Mutating a minibinder against a SprT-like protein from Thermodesulfatator

The target was a SprT-like domain-containing protein from Thermodesulfatator, or possibly one domain of it: MAWFIPSWRRGIKKPKDRLDKNILGEASSLAEALVGDFFNLSDKDWRRLQYEVLLNENHSLGLPQNALAGLFLLETSDCLPRRRRSFYKLVLAEEQILSLELATSSLKALLLYIFTHELVHMIRFVKFIASFWMPEEKRWEEEKKVHLLSKKVLALYKNQEVENILKHFDKTYLKEEV

The starting binder had 71 residues: QHFLYTMYLDLDKSDEEQIESRIEFFERDGGGKLSEEAKEELRELKEKYKEMSPAEAFARLGDLYYDAMQN

The site centred on a target strand, A69 to E75, with which binder residues 5 to 11 paired through backbone hydrogen bonds. The binder's first few residues lay between a target loop around P64 and neighbouring helices. The binder's own helices reached that loop and a second target patch, from E136 to W140.

All the contacts and effects here were calculated from the interfaces of predicted structures, and none was measured. Each design added two binder mutations to the working design, meaning the best one so far, and they were kept only if it scored higher.

The first design was Q1R/M7G. Binder Q1 had only grazed the target, while M7, in the middle of the strand, had made backbone bonds to target L71 and L73 and packed against F72. The modelled interaction became far weaker. The binder could not be placed with confidence, so there were no new contacts to read. Glycine has no side chain and makes a strand flexible, so M7G was the likelier cause, though it was not tested alone.

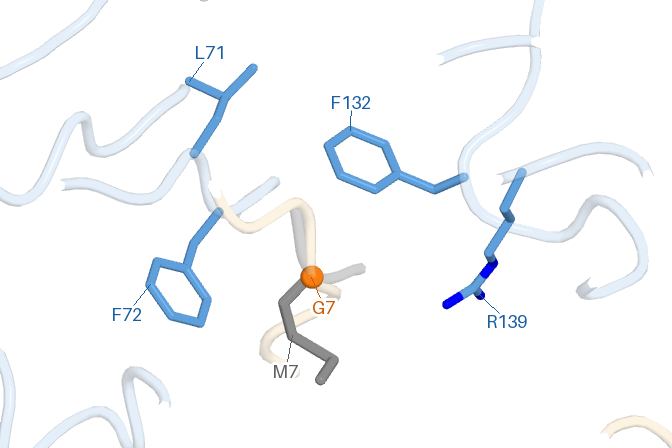
M7G near target L71 and F72, with the old side chain in gray, the new residue in orange and target residues in blue. Dashes in these pictures mark polar contacts in a single prediction; the text counts only contacts that most of the models share.

In R22A/Y66K, the binder's arginine had formed a salt bridge from the first helix to target E136, and its tyrosine, on the third helix, had brushed target N66 and T172. This design scored far below the working design. No reliable pose emerged, and the old contacts did not reveal which mutation was responsible.

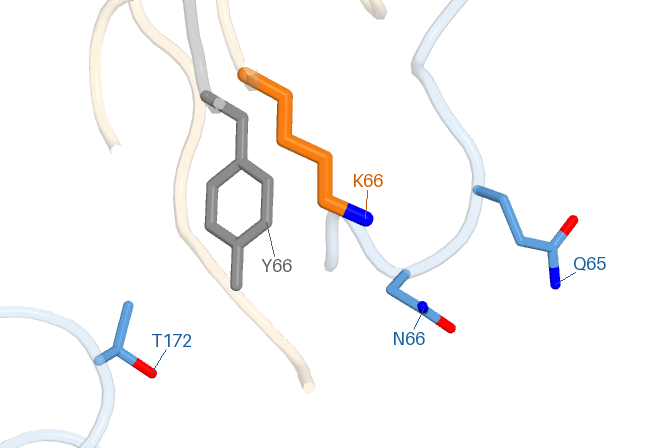
Y66K beside target Q65, N66 and T172.

Next came F3K/K33L. Binder F3 had rested against target P64, N66 and A67, with backbone bonds to N66 and L68, whereas binder K33 sat in a loop with no steady partner. The modelled interaction was much weaker, and the binder's position became uncertain. A charged lysine was probably a poor replacement for a ring lying against that target loop.

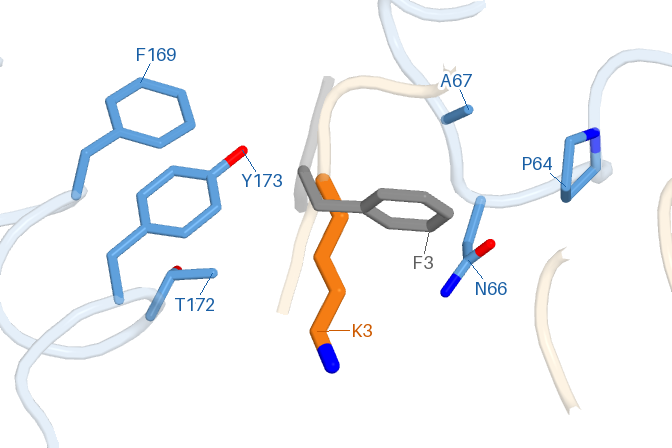
F3K with target P64, N66, A67 and Y173.

D12K/G62Y changed two distant spots. Just past the binder's strand, D12 had touched target T76 and D78 and hydrogen-bonded to the backbone of S77 and D78, despite sharing the latter's charge. Binder G62 had scarcely reached target P64. The design fell far below the working design, with no dependable pose. One possibility was that tyrosine needed more room than the glycine had left.

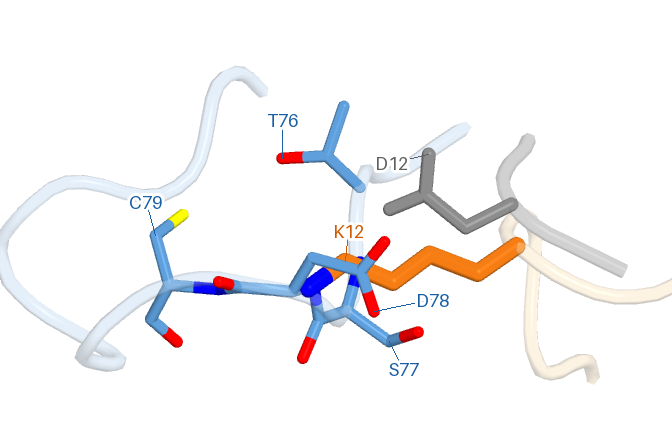
D12K, overlaid on the earlier design's pose, near target T76, S77 and D78.

F3L/D63E replaced the ring on the target's P64 loop, along with binder D63, which had touched target P64 and bonded to the backbone of Q65. The modelled interaction got weaker. Binder E63 retained both contacts. L3 kept its backbone bonds but now leaned on target T172, which suggested that lost packing against the loop outweighed a few gains elsewhere.

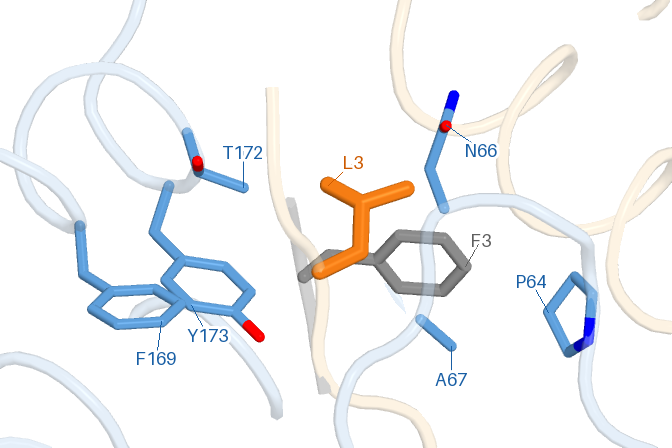
F3L among target P64, N66, A67 and T172.

The next design was Y8M/R22D. From the binder's strand, Y8 had packed against target L73, E75, F132 and W133, while binder R22 had paired with target E136. It scored far below the working design and gave no trustworthy pose. An aspartate near target E136 may have been repelled, although the methionine could have contributed too.

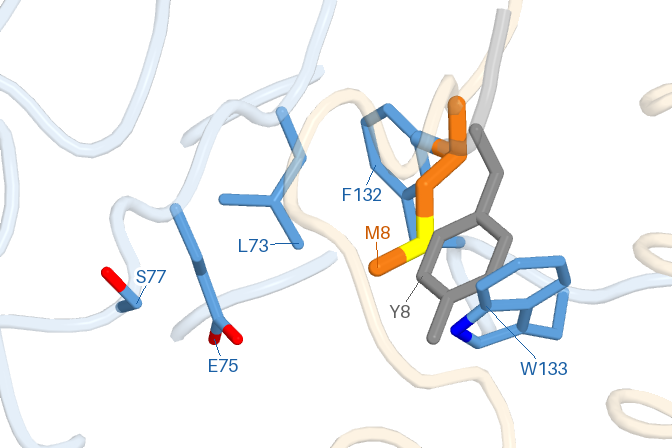
Y8M near target L73, E75, F132 and W133.

L9I/F25I introduced two isoleucines. Binder L9 had paired with the target strand and touched its L74, and binder F25 had lain against target E136 and E137. The modelled interaction was essentially unchanged, so neither mutation was kept. I9 preserved the pairing and added target F72, while I25 nearly lost contact. Isoleucine generally suits strands, and small gains and losses may have cancelled.

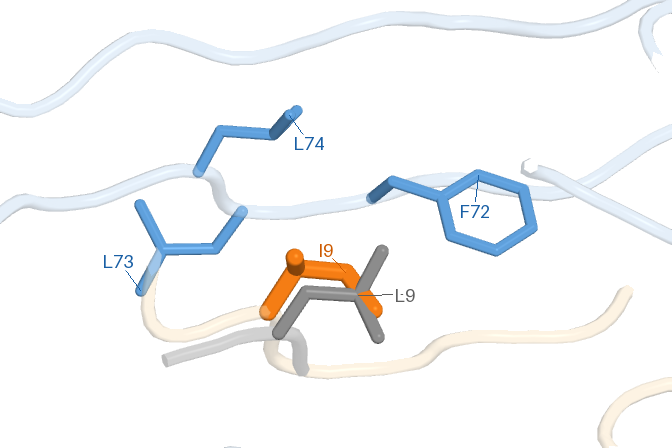
L9I against target F72, L73 and L74.

H2N/L4V altered the binder's opening loop. H2 had touched target L68, Q96 and L100, and L4 had sat in a pocket of target L68, A69, Y113, I114 and H117. The design scored below the working design. Both backbone bonds survived, but N2 packed only against target L68, and V4 lost target L68, Y113 and I114 while picking up E118. The smaller side chains probably filled this region less well.

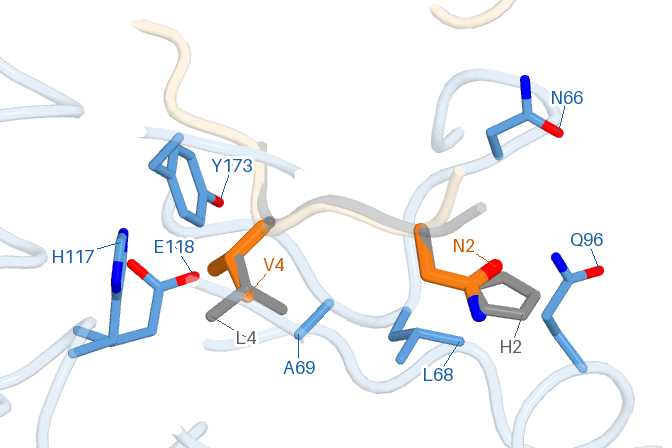
L4V and H2N with target L68, A69, Q96 and H117.

H2N/L9S combined the same histidine replacement with serine at the strand position that had touched target L74. This time the modelled interaction weakened sharply, and no pose was convincing. Since H2N had appeared in a milder loss, the comparison pointed toward L9S, which removed a hydrophobic side chain from the paired strand.

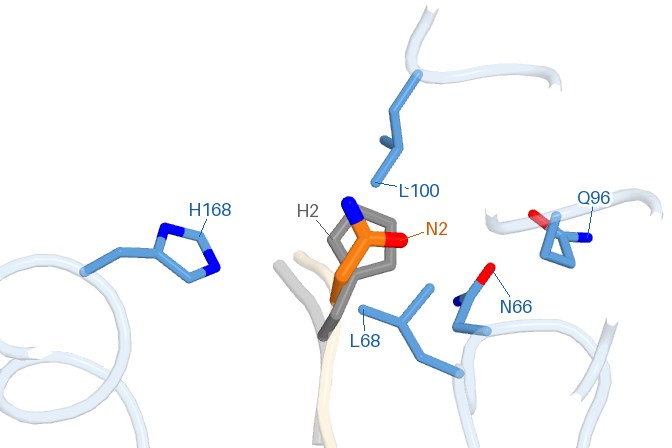
H2N near target L68, Q96 and L100.

Q1R/F3D put charges at the lightly engaged first residue and in place of the ring against target P64, N66 and A67. It landed far below the working design, without a well-defined pose. Lysine and aspartate at binder position 3 had now both accompanied large losses, and leucine a smaller one, consistent with a need for a large nonpolar group.

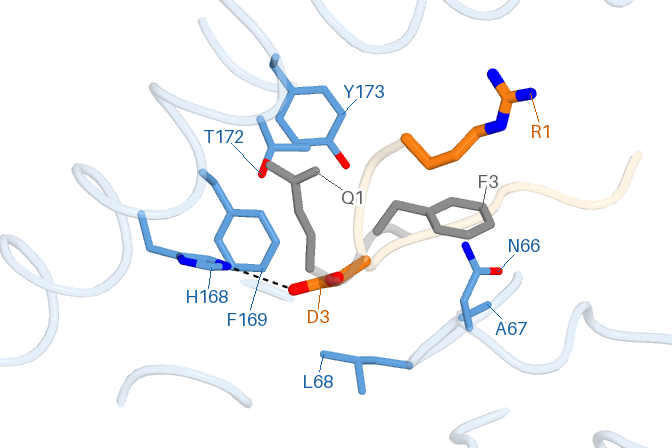
F3D and Q1R beside target N66, A67, L68 and T172.

In F25Y/Y65I, binder F25 had contacted target E136 and E137, and binder Y65, on the third helix, had packed against target R139. The design scored about level with the working design, which stayed in place. Y25 still touched target E136 and bonded to the backbone of E137, while I65 shifted to target E136. This looked like an exchange of comparable contacts.

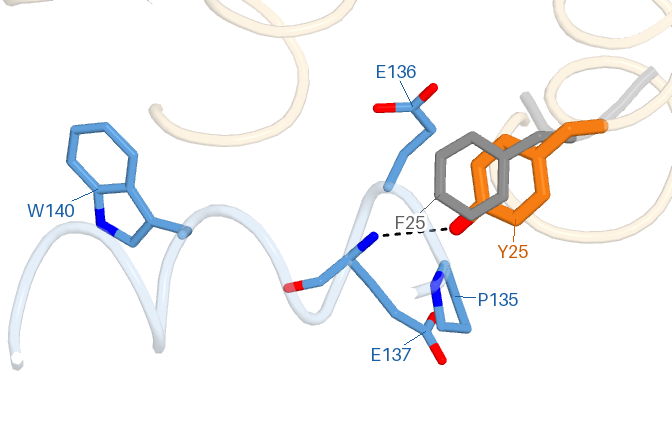
F25Y with target P135, E136, E137 and W140.

D29L/F58S followed. Binder D29 had sat close to the like charge of target E137, and binder F58, on the third helix, had only skimmed target G62. The modelled interaction got much weaker. L29 had no steady contact, S58 still skimmed target G62, and binder D12 lost its hold on target D78. These changes hardly explained so large a drop; perhaps F58 had supported the binder's own fold.

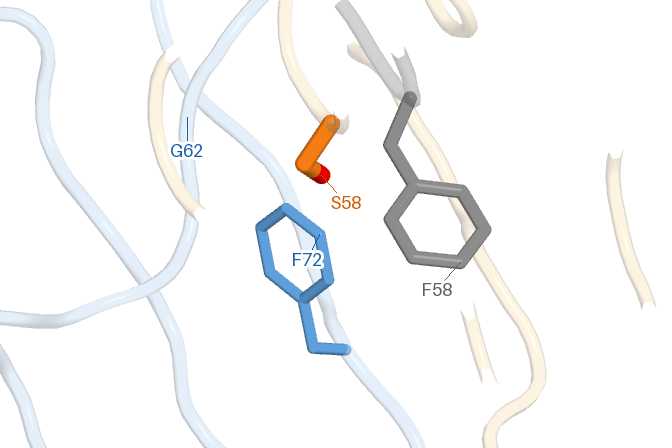
F58S near target G62 and F72.

Y8R/Y65W replaced two binder tyrosines, the first lying against target L73, E75, F132 and W133, and the second against target R139. The modelled interaction got stronger, and this became the working design. R8 touched only target L73, but W65 spread across target R139, W140 and E143. Binder T6 also traded packing against target H121 for a hydrogen bond to it. The broader tryptophan ring was a plausible source of the gain, though neither mutation was isolated.

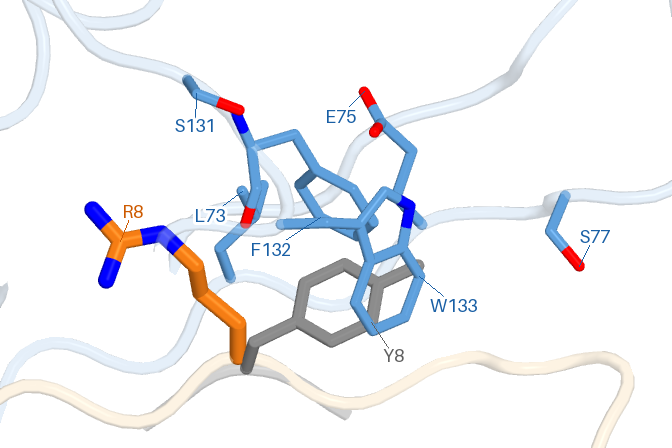
Y8R among target L73, E75, F132 and W133.

Onto that background went R22Y/D63Q. Binder R22 had held the salt bridge to target E136, and binder D63 had touched target P64 and bonded to the backbone of Q65. The design scored above the working design and replaced it. Y22 hardly reached target E136, and Q63 kept only the packing, so the local contacts did not explain the gain. A shift along the interface may have helped: binder Q1 gained a bond to target N66, and binder Y5 settled against target L63 and A67, although Y5 and its neighbour T6 lost hydrogen bonds.

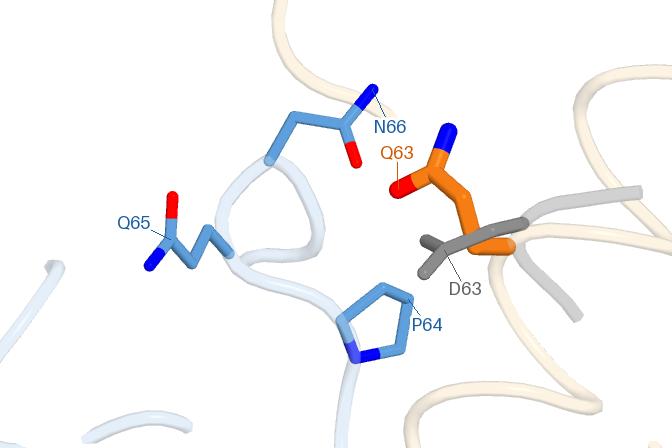
D63Q beside target P64, Q65 and N66.

Then came H2L/R8E. In the working design, binder H2 touched target N66 and L68, while binder R8 lay against target F132 and bonded to its backbone. The modelled interaction weakened. Yet L2 added target L100, and E8 touched target L73 and F132 and formed a salt bridge with R139. The contacts offered no clear explanation, though another acid near target E75 may have been unfavorable.

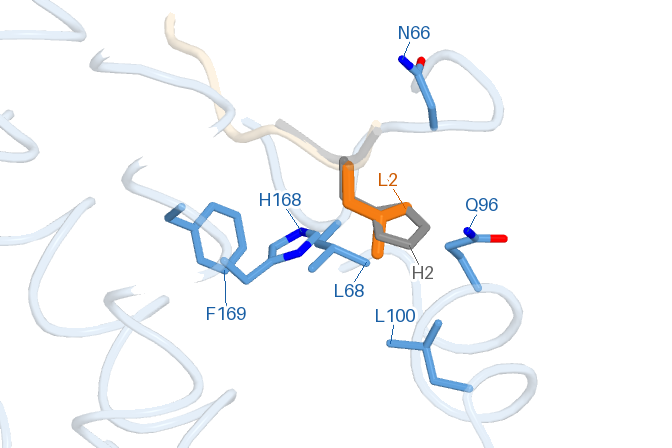
H2L with target N66, L68 and L100.

F3L/M7Q changed the binder residues that had packed against the target's P64 loop and its F72, respectively. It scored far below the working design, and its placement was unreliable. F3L had earlier been part of a smaller loss, on a different background, so a polar glutamine in the middle of the strand probably added to the cost.

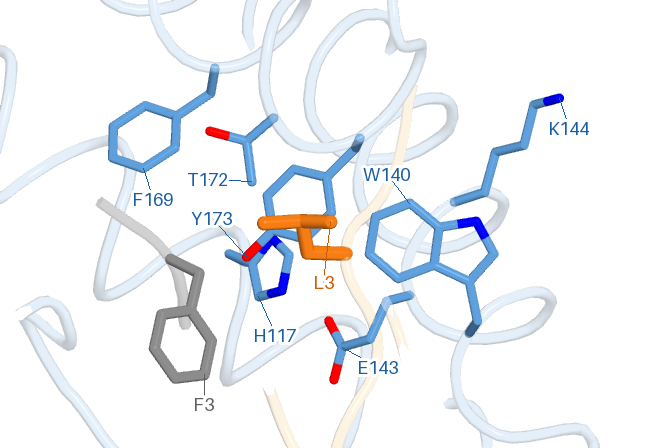
F3L, overlaid on the earlier design's pose, with target H117, F169, T172 and Y173.

In M7D/D29N, the binder's methionine had again been against target F72, while its D29 by now had no steady partner. The modelled interaction became far weaker. D7 kept the strand pairing and the F72 contact, and even formed a salt bridge with target R139, while N29 remained unengaged. Alongside glycine and glutamine, this suggested that position 7 needed a hydrophobic side chain, for which a charge pair was no substitute.

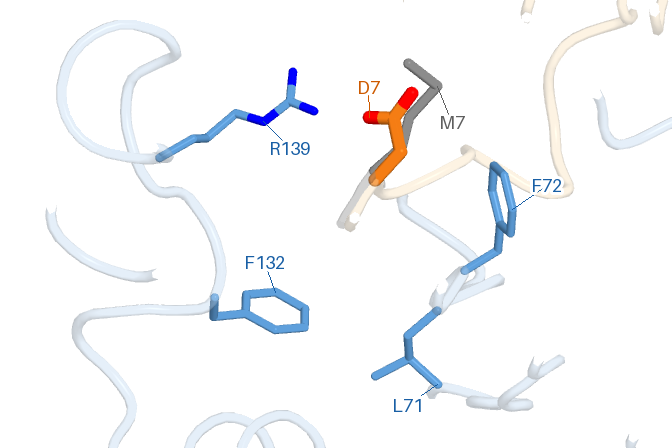
M7D near target L71, F72 and R139.

F25Y/D29N paired that same mutation of unengaged D29 with a hydroxyl on binder F25, which had rested against target E136. The design scored below the working design. Y25 exchanged its packing for a bond to the backbone of target E136, and N29 again found no partner. Farther away, binder Q1 lost its bond to target T172, and binder Y5 left target L63 and A67, so the cost may have been indirect.

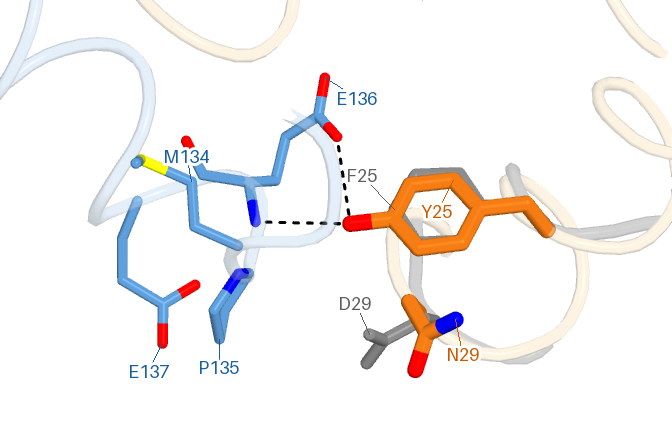
F25Y and D29N beside target P135, E136 and E137.

The best design overall therefore carried Y8R/R22Y/D63Q/Y65W. It scored far above the start, and its interface was predicted with confidence.

Its sequence was: QHFLYTMRLDLDKSDEEQIESYIEFFERDGGGKLSEEAKEELRELKEKYKEMSPAEAFARLGQLWYDAMQN

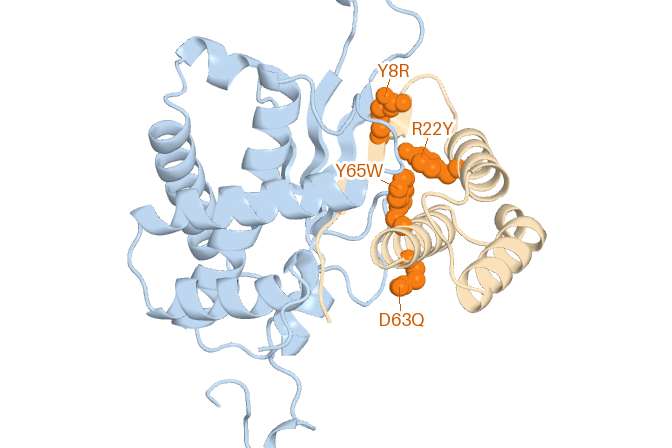
The final complex, with the target in pale blue, the binder in pale orange and the side chains of Y8R/R22Y/D63Q/Y65W as orange spheres.

Because mutations came in pairs, the lessons for single positions remained inferences. Above all, the predictions favored a binder strand paired with target L71 to E75 and supported by hydrophobic side chains. That meant methionine at binder position 7 against target F72, and leucine or isoleucine at 9 against target L74. Ahead of the strand, they favored phenylalanine at 3 on the target's P64 loop and leucine at 4, long enough to reach target Y113 and I114. Binder Y5, T6 and L11 also carried the interface but were never varied.

Around that core, the predictions favored tryptophan at binder position 65, against target R139, together with arginine at 8, and glutamine at 63, against target P64, together with tyrosine at 22. The salt bridge to target E136 was dispensable, and no replacement for binder F25 brought a gain. They disfavored charge at binder position 3, glycine or polar residues at 7, serine at 9, smaller side chains at 2 and 4 together, and possibly acids at 8 and 22. New salt bridges to target R139 did not rescue the designs that made them. Finally, binder F58, G62 and Y66 made little contact at the start, yet each was mutated in a design with a far weaker modelled interaction, so light contact was no assurance that a position was free to change.